# Substitutions in an antibody Fv against Helicobacter ThiS

The binder covered a largely hydrophobic strand surface of the Helicobacter sulfur carrier protein ThiS, along with a charged helical edge and the C-terminal tail. All structures, and the effect of every substitution, were inferred by computation rather than measured.

Target: MELIINGEIKTFSNNISISNLLKELSIEERVVAISLNLDIVKKELWDQTILKDNDRLELLQFMSGG

Starting Fv: VH: QVQLVQSGAEVKKPGASVKVSCKAFGYTSTTYLIHWVRQAPGQGLEWVGWIILKYDVTNYAQKFQGRVTMTRDTSISTAYMELSRLRSDDTAVYYCARRELNGEPFVIWGQGTMVTVSS VL: DIQMTQSPSSVSASVGDRVTIACRASESINKYLNWYQQRPGKAPQLLIYAASTLQSGVPSRFSGSGSGTDFTLTINSLQPEDFATYYCQQDYETLWTFGGGTKLEIK

Predicted starting complex, target first:
Amino acid sequence: MELIINGEIKTFSNNISISNLLKELSIEERVVAISLNLDIVKKELWDQTILKDNDRLELLQFMSGG
Amino acid sequence: QVQLVQSGAEVKKPGASVKVSCKAFGYTSTTYLIHWVRQAPGQGLEWVGWIILKYDVTNYAQKFQGRVTMTRDTSISTAYMELSRLRSDDTAVYYCARRELNGEPFVIWGQGTMVTVSS
Amino acid sequence: DIQMTQSPSSVSASVGDRVTIACRASESINKYLNWYQQRPGKAPQLLIYAASTLQSGVPSRFSGSGSGTDFTLTINSLQPEDFATYYCQQDYETLWTFGGGTKLEIK
Repeated sequence: MELIINGEIKTFSNNISISNLLKELSIEERVVAISLNLDIVKKELWDQTILKDNDRLELLQFMSGG
Repeated sequence: QVQLVQSGAEVKKPGASVKVSCKAFGYTSTTYLIHWVRQAPGQGLEWVGWIILKYDVTNYAQKFQGRVTMTRDTSISTAYMELSRLRSDDTAVYYCARRELNGEPFVIWGQGTMVTVSS
Repeated sequence: DIQMTQSPSSVSASVGDRVTIACRASESINKYLNWYQQRPGKAPQLLIYAASTLQSGVPSRFSGSGSGTDFTLTINSLQPEDFATYYCQQDYETLWTFGGGTKLEIK
């Protein structure tokens, strides 16, 4: 399936959770907030929130440059 | 250039509340959060919490849970920190600090707001 | 919480000296460590991020090193304006924790 993540299209397995997405991107510890289709998804819901084709995510994370 | 301007000094009695503002000026094309950090006279830096203005998401240090509320008004690019049930050991300079997200980890500090709690 | 331990708590030095300040994290923070300078009566200012990257406008006499748990700030050839308090801060977790500070005083 395709997801729009921070404005970029990326391809992933069908029916993955937000938690599994973050693990696959190797950013789980660095994310402070997630918006799914303009709605905030609280951290306690990440494991149970299943992503659909063309879902739009904004990931807000600590990046340290380089 | 981004600049953070905080509200003026406050003198409060024990048991009162204080609300400090932090207004951002300048170019703000990136996502960010506002940390609140305090410094008692002659002491080190103590983290109070953060807020993401865009989404109204907050995170408070355990020590302040139940006494601190962080809010914002995105129409004027302003973050607020309110601390209730003040006591003398809350006397400190309160700083806001803007931390960039999703890019270079730049940090910009406000000038600080002195809050004095005395009888 | 990740605890940050700075040493020494104070150091007395002369203009032209080389000074090193150590910072230790209670668990690995990779390279996600910041150094701040705070002059009396002023807000902290970012000197170094990602352990070793100088913030724009910071003089080259400042340098940072380390990764994992052990980090060092070095100031080569101290100048009068360098007498201030220095803080390390972990930027690995979403919450901030600071070292206790190192006050650098003129000898």

Numbering is sequential along each chain. Binder residues are marked VH or VL, and unmarked residues belong to ThiS.

Initially, VH L101 lay against V32, L60, Q61 and F62, while VH N102 hydrogen-bonded to the backbone of L59 and Q61. VH K54 and VH Y55 engaged E58, and VL loops met R30. Each variant was compared with its parent, the best design at that point.

## VH I52P, VH R99Y and VH L101Y

Our calculations indicated that these substitutions disfavored complex formation. In the parent, VH I52 and VH L101 both covered V32 and L60, and VH R99 bonded to the M63 backbone. The variant could not be placed reliably, so its contacts offered no explanation.

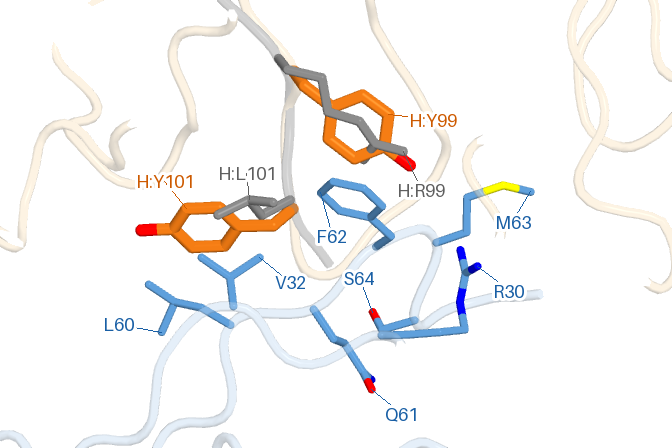
VH L101Y and VH R99Y (old side chains gray, new orange) are shown with target residues (blue) including V32, L60 and F62. These views use one predicted model apiece and draw its polar contacts as dashes; the text goes by what most predictions agree on, which may be fewer bonds.

## VH V57W and VH L101M

In silico, this variant's affinity declined relative to the parent. VH V57 had touched I40, and VH L101 had occupied the central hydrophobic patch. No dependable binding geometry emerged, but the result suggested that hydrophobicity alone was insufficient at one or both positions.

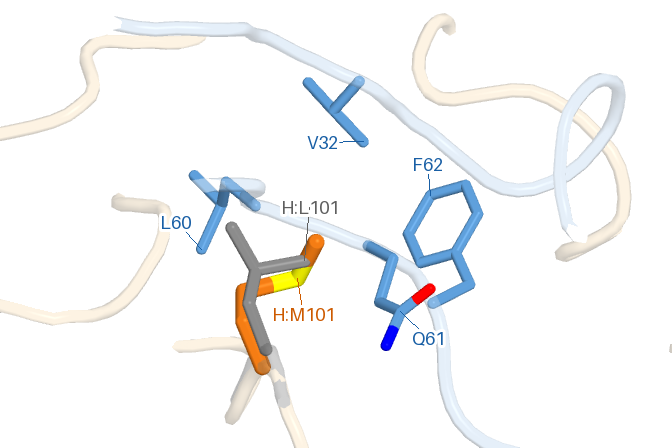
VH L101M is shown with target V32, L60, Q61 and F62.

## VH N102Y and VL D91P

For binding to ThiS, this pair was predicted to be detrimental. The new contacts were uncertain. Tyrosine lacks the amide with which VH N102 bound the target strand, and proline may have distorted the backbone through which VL D91 bonded to R30.

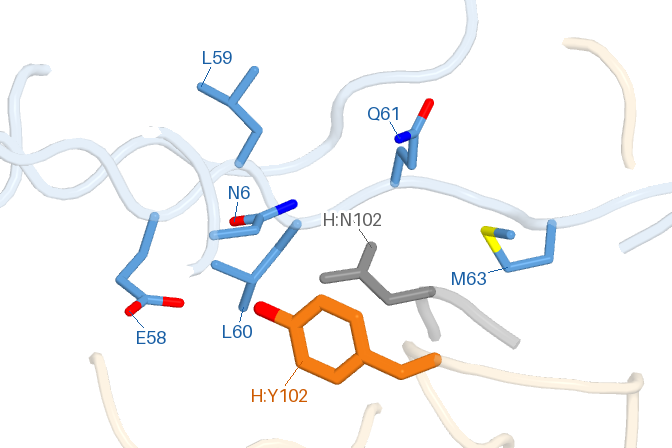
VH N102Y is shown with target L59, L60 and Q61.

## VH E104Y

With VH E104Y in place, the modelled binder roughly matched the parent, which was retained. Glutamate had only grazed M63 and G65. Tyrosine rested against G65, but VH P105 lost contact with M63, possibly offsetting that gain.

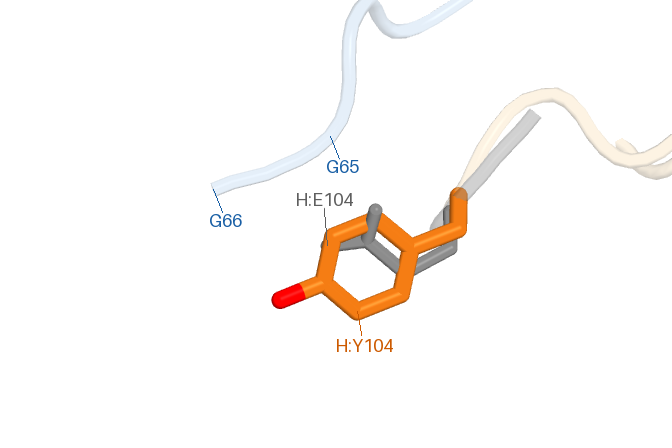
VH E104Y is shown with target G65 and G66.

## VH G103T and VL Y92R

Relative to the parent, this variant was predicted to bind better, and it was carried forward. VL R92 kept the backbone hydrogen bond to R30 and added a salt bridge with E29. VH T103, like glycine, scarcely reached M63. Charge pairing plausibly outweighed the lost contacts of VH I52 with L60 and VH V57 with I40, although neither substitution was tested alone.

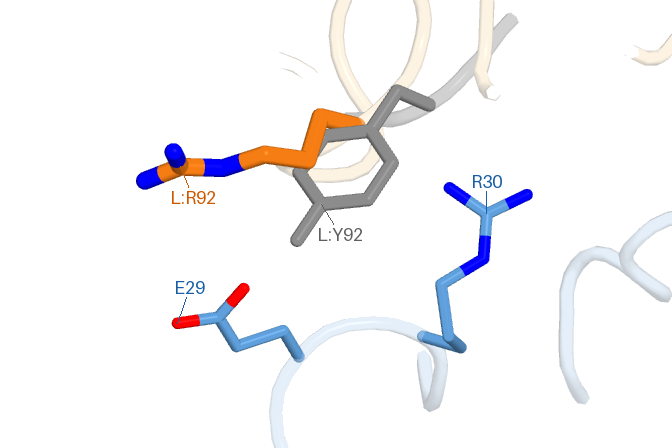
VL Y92R is shown with target E29 and R30.

## VH Y55K and VH N102P

Calculations indicated that this pair strongly disfavored complex formation, and they gave no reliable arrangement. VH Y55 had covered S35, I40 and L60 while hydrogen-bonding to E58. Lysine offered no comparable ring, and proline could not donate the hydrogen bonds available to VH N102.

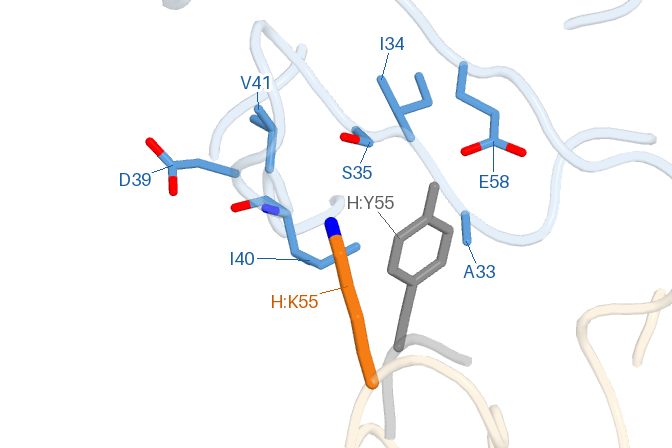
VH Y55K is overlaid on the parent's pose near target S35, I40 and E58.

## VL Y49D

The computed affinity of this variant improved over the parent, and the substitution was kept. The framework tyrosine had leaned on G65, whereas aspartate hydrogen-bonded to its backbone. VH V57 also regained I40. Because glycine leaves its backbone accessible, a small hydrogen-bond acceptor probably suited the tail better than a ring.

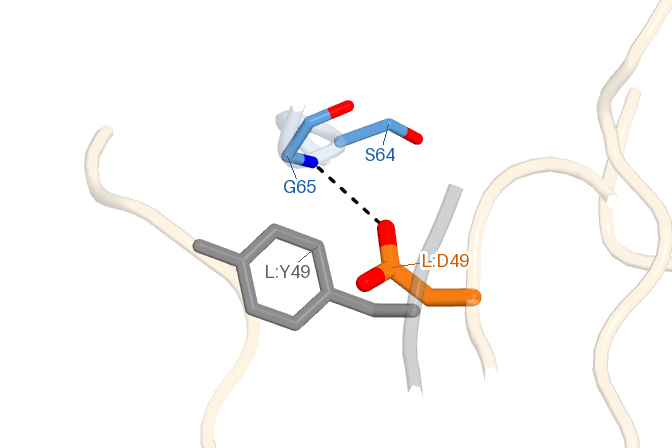
VL Y49D is shown with target S64 and G65.

## VH N102L, VL T53L and VL R92E

For predicted binding, this combination was highly detrimental. Its pose was unresolved. Leucine could not reproduce the side-chain hydrogen bonding of VH N102, the G65 contact of VL T53 may have been disturbed, and VL E92 risked repelling E29.

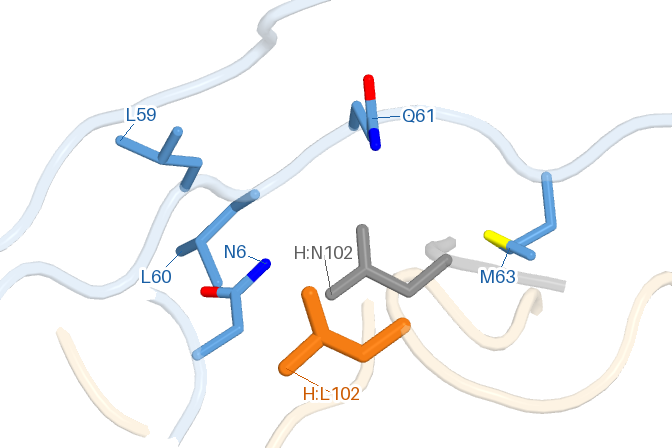
VH N102L is shown with target L59, L60 and Q61.

## VH L33W and VH H35M

With these substitutions, the modelled binder fell far short of the parent. VH W33 still contacted F62, but VH M35 lost histidine's marginal contact there. VH I52 and VH L101 both lost V32, and VH N102 no longer lay against L60, suggesting that the bulky indole displaced neighboring loops.

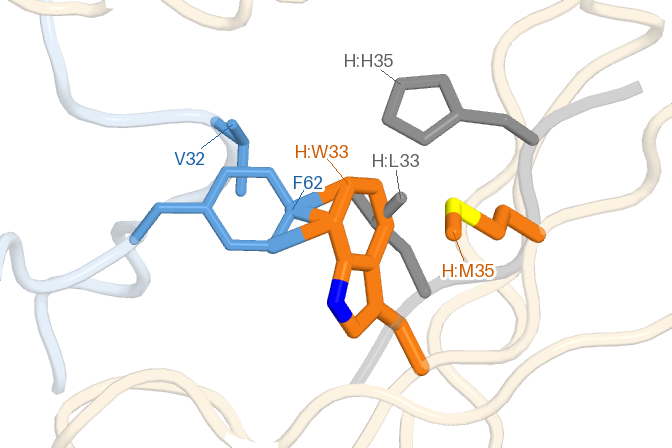
VH L33W and VH H35M are shown with target V32 and F62.

## VH I52V and VH E104P

This variant was expected to bind better than the parent and replaced it. VH V52 preserved the V32 contact, while VH P104 met G65, where glutamate had made no stable contact. VL D91 gained F62 and VL T94 formed a backbone hydrogen bond with E29, although VH V57 lost I40. Proline may have steadied CDR-H3, but its contribution was not isolated.

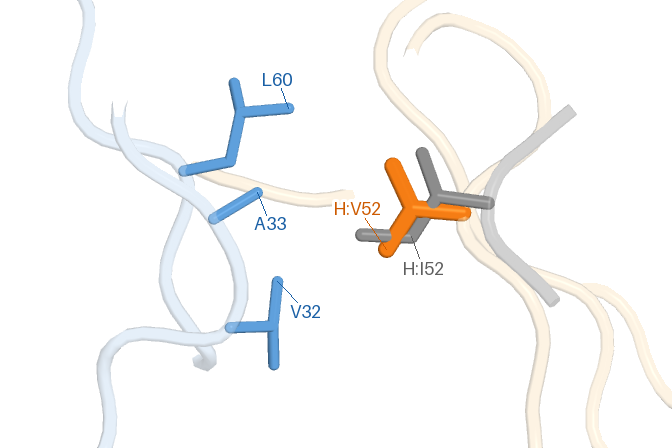
VH I52V is shown with target V32, A33 and L60.

## VH L33A, VH K54Y and VH L101R

Our calculations indicated that these changes greatly disfavored association, with no trustworthy pose. They shortened VH L33, which had covered V32 and F62, and removed the charge pairing VH K54 with E58. Arginine was also probably costly to bury in place of VH L101.

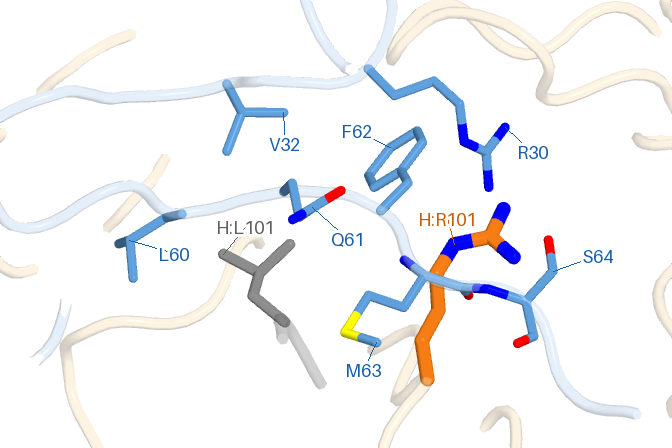
VH L101R is overlaid on the parent's pose near target V32, L60 and F62.

## VH P104E and VL D49Y

In silico, this double reversion's affinity declined relative to the parent. VH E104 still touched G65, but VL Y49 lost the hydrogen bond to it. VH P105 regained M63, while VL D91 lost F62 and VL T94 lost its bond to E29. The result supported retaining VH P104 and VL D49.

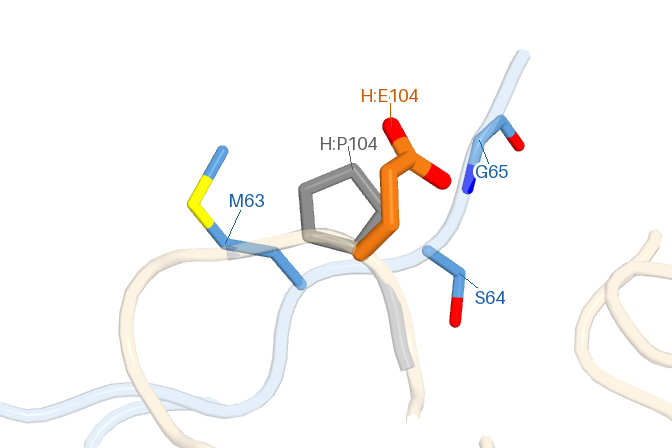
VH P104E is shown with target M63, S64 and G65.

## VH R99L and VH L101H

For binding to ThiS, this pair was predicted to be severely detrimental. Both original residues had contacted F62, and the new contacts could not be assigned. A polar imidazole may have been a poor substitute for VH L101 on the hydrophobic patch.

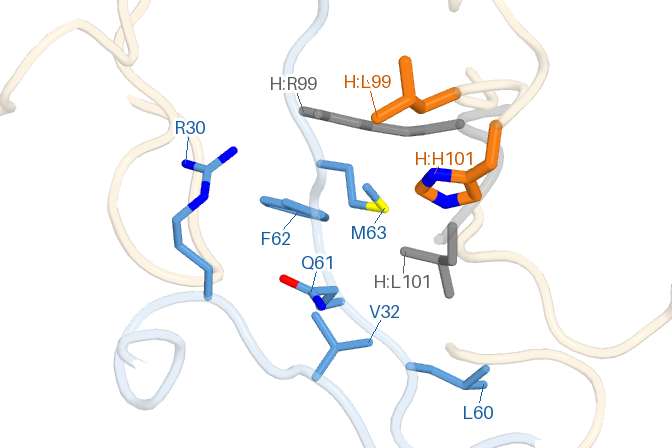
VH L101H and VH R99L are overlaid on the parent's pose near target R30, V32, L60 and F62.

## VH T31K, VH R99Q and VL E93R

With these substitutions in place, the modelled binder outperformed the parent, and all three were kept. VH K31 retained L60 and added a salt bridge to E58. VH Q99 kept F62 and gave up the M63 hydrogen bond, but removed a positive charge near R30. VL R93 replaced a like-charge approach to E29 with a salt bridge.

Together, the better-matched charges probably outweighed the losses, which included VL Y32 against S64 and the bond from VL T94 to E29.

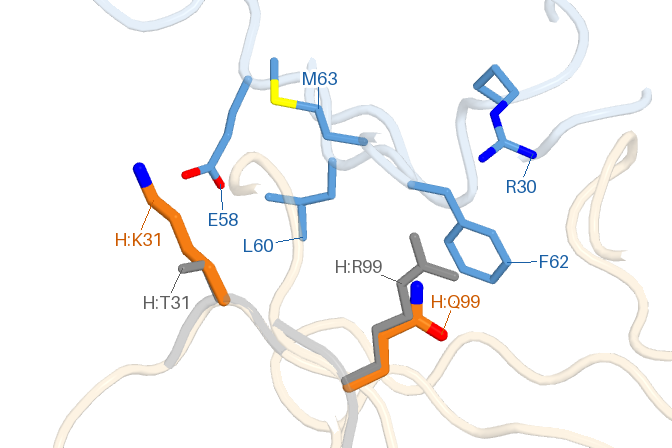
VH R99Q and VH T31K are shown with target R30, E58, L60 and F62.

## VH L101F and VH N102D

Relative to the parent, this variant was predicted to bind far worse. VH F101 kept V32, L60 and Q61 but lost F62, and VH D102 disengaged from the strand. VH V52 and VL T53 also lost contacts. The larger ring, the loss of asparagine's side-chain hydrogen-bond donor, or both could have been responsible.

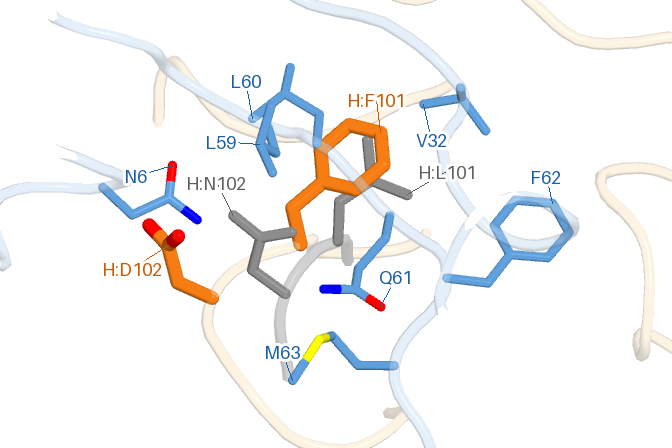
VH L101F and VH N102D are shown with target V32, L59, L60, Q61 and F62.

## VH L33G and VH Y55M

Calculations indicated that this pair strongly disfavored complex formation. VH G33 lost V32 and F62. VH M55 reached farther, to A33 and I34, but lacked tyrosine's hydrogen bonds to S35 and E58. New packing elsewhere, including VH W50 against F62, apparently did not compensate.

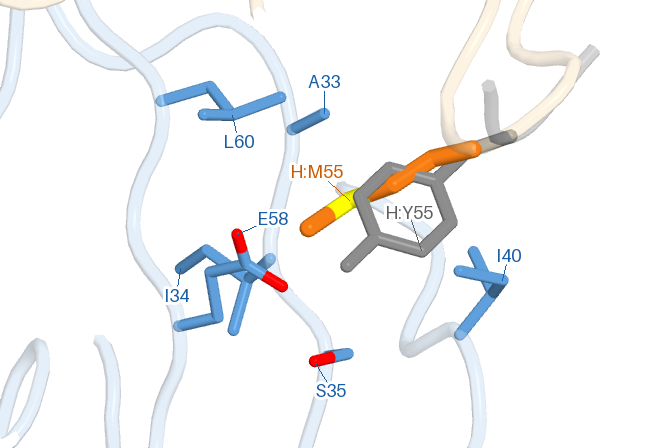
VH Y55M is shown with target A33, I34, S35, I40, E58 and L60.

## VH N102P, VL N30G and VL T94E

This variant's computed affinity fell far below the parent's, and its placement was uncertain. VL N30 had made no lasting contact, so the other changes were likelier causes. Proline removed the hydrogen-bond donors of VH N102, and glutamate introduced charge where VL T94 had touched R30 and the hydrophobic V32 and F62.

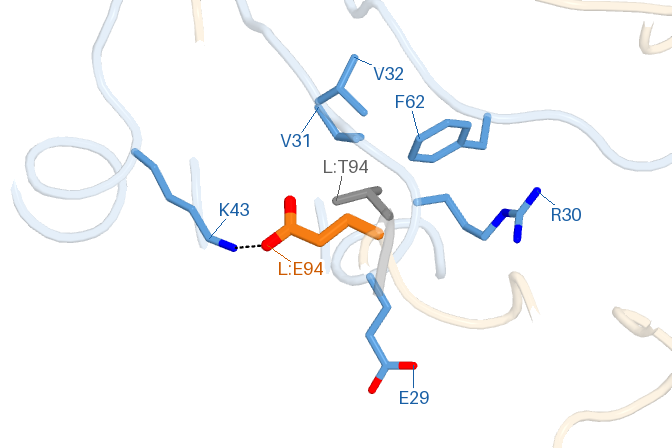
VL T94E is shown with target E29, R30, V32 and F62.

## The resulting design

The best design combined VH T31K, VH I52V, VH R99Q, VH G103T and VH E104P with VL Y49D, VL Y92R and VL E93R. It was predicted to bind far better than the starting Fv, through a confidently modelled interface.

Final Fv: VH: QVQLVQSGAEVKKPGASVKVSCKAFGYTSTKYLIHWVRQAPGQGLEWVGWIVLKYDVTNYAQKFQGRVTMTRDTSISTAYMELSRLRSDDTAVYYCARQELNTPPFVIWGQGTMVTVSS VL: DIQMTQSPSSVSASVGDRVTIACRASESINKYLNWYQQRPGKAPQLLIDAASTLQSGVPSRFSGSGSGTDFTLTINSLQPEDFATYYCQQDRRTLWTFGGGTKLEIK

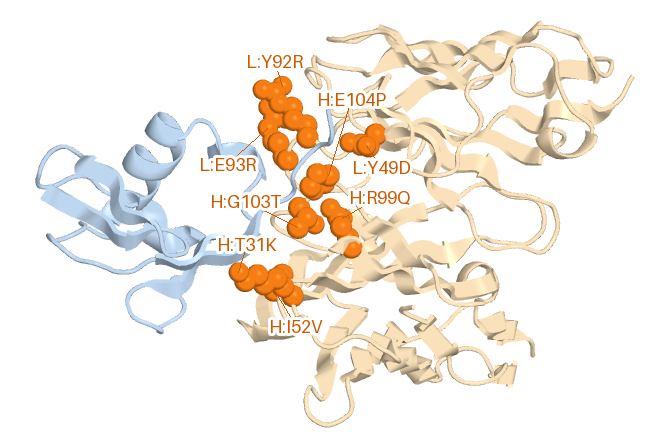
The final complex is shown with ThiS in pale blue, the binder in pale orange and the substituted side chains as orange spheres.

## What the predictions favored

At the center, the predictions favored aliphatic side chains against V32 and F62 (VH L33 and VH L101), an amide bonding to the target strand (VH N102), and a hydroxyl-bearing ring beside S35, I40 and E58 (VH Y55). Every variant that altered these positions fared worse, although each carried multiple substitutions.

Gains came around this core. The favored design placed positive residues near E58 (VH K31 and VH K54) and E29 (VL R92 and VL R93), with neutral VH Q99 and acidic VL D91 suiting the region around R30. At the tail, it paired a small acceptor, VL D49, with the G65 backbone and set VH P104 alongside. The results argued against like charges facing E29 or R30, against resizing the core leucines or making them polar, and against giving up the hydrogen bonds of VH Y55 and VH N102.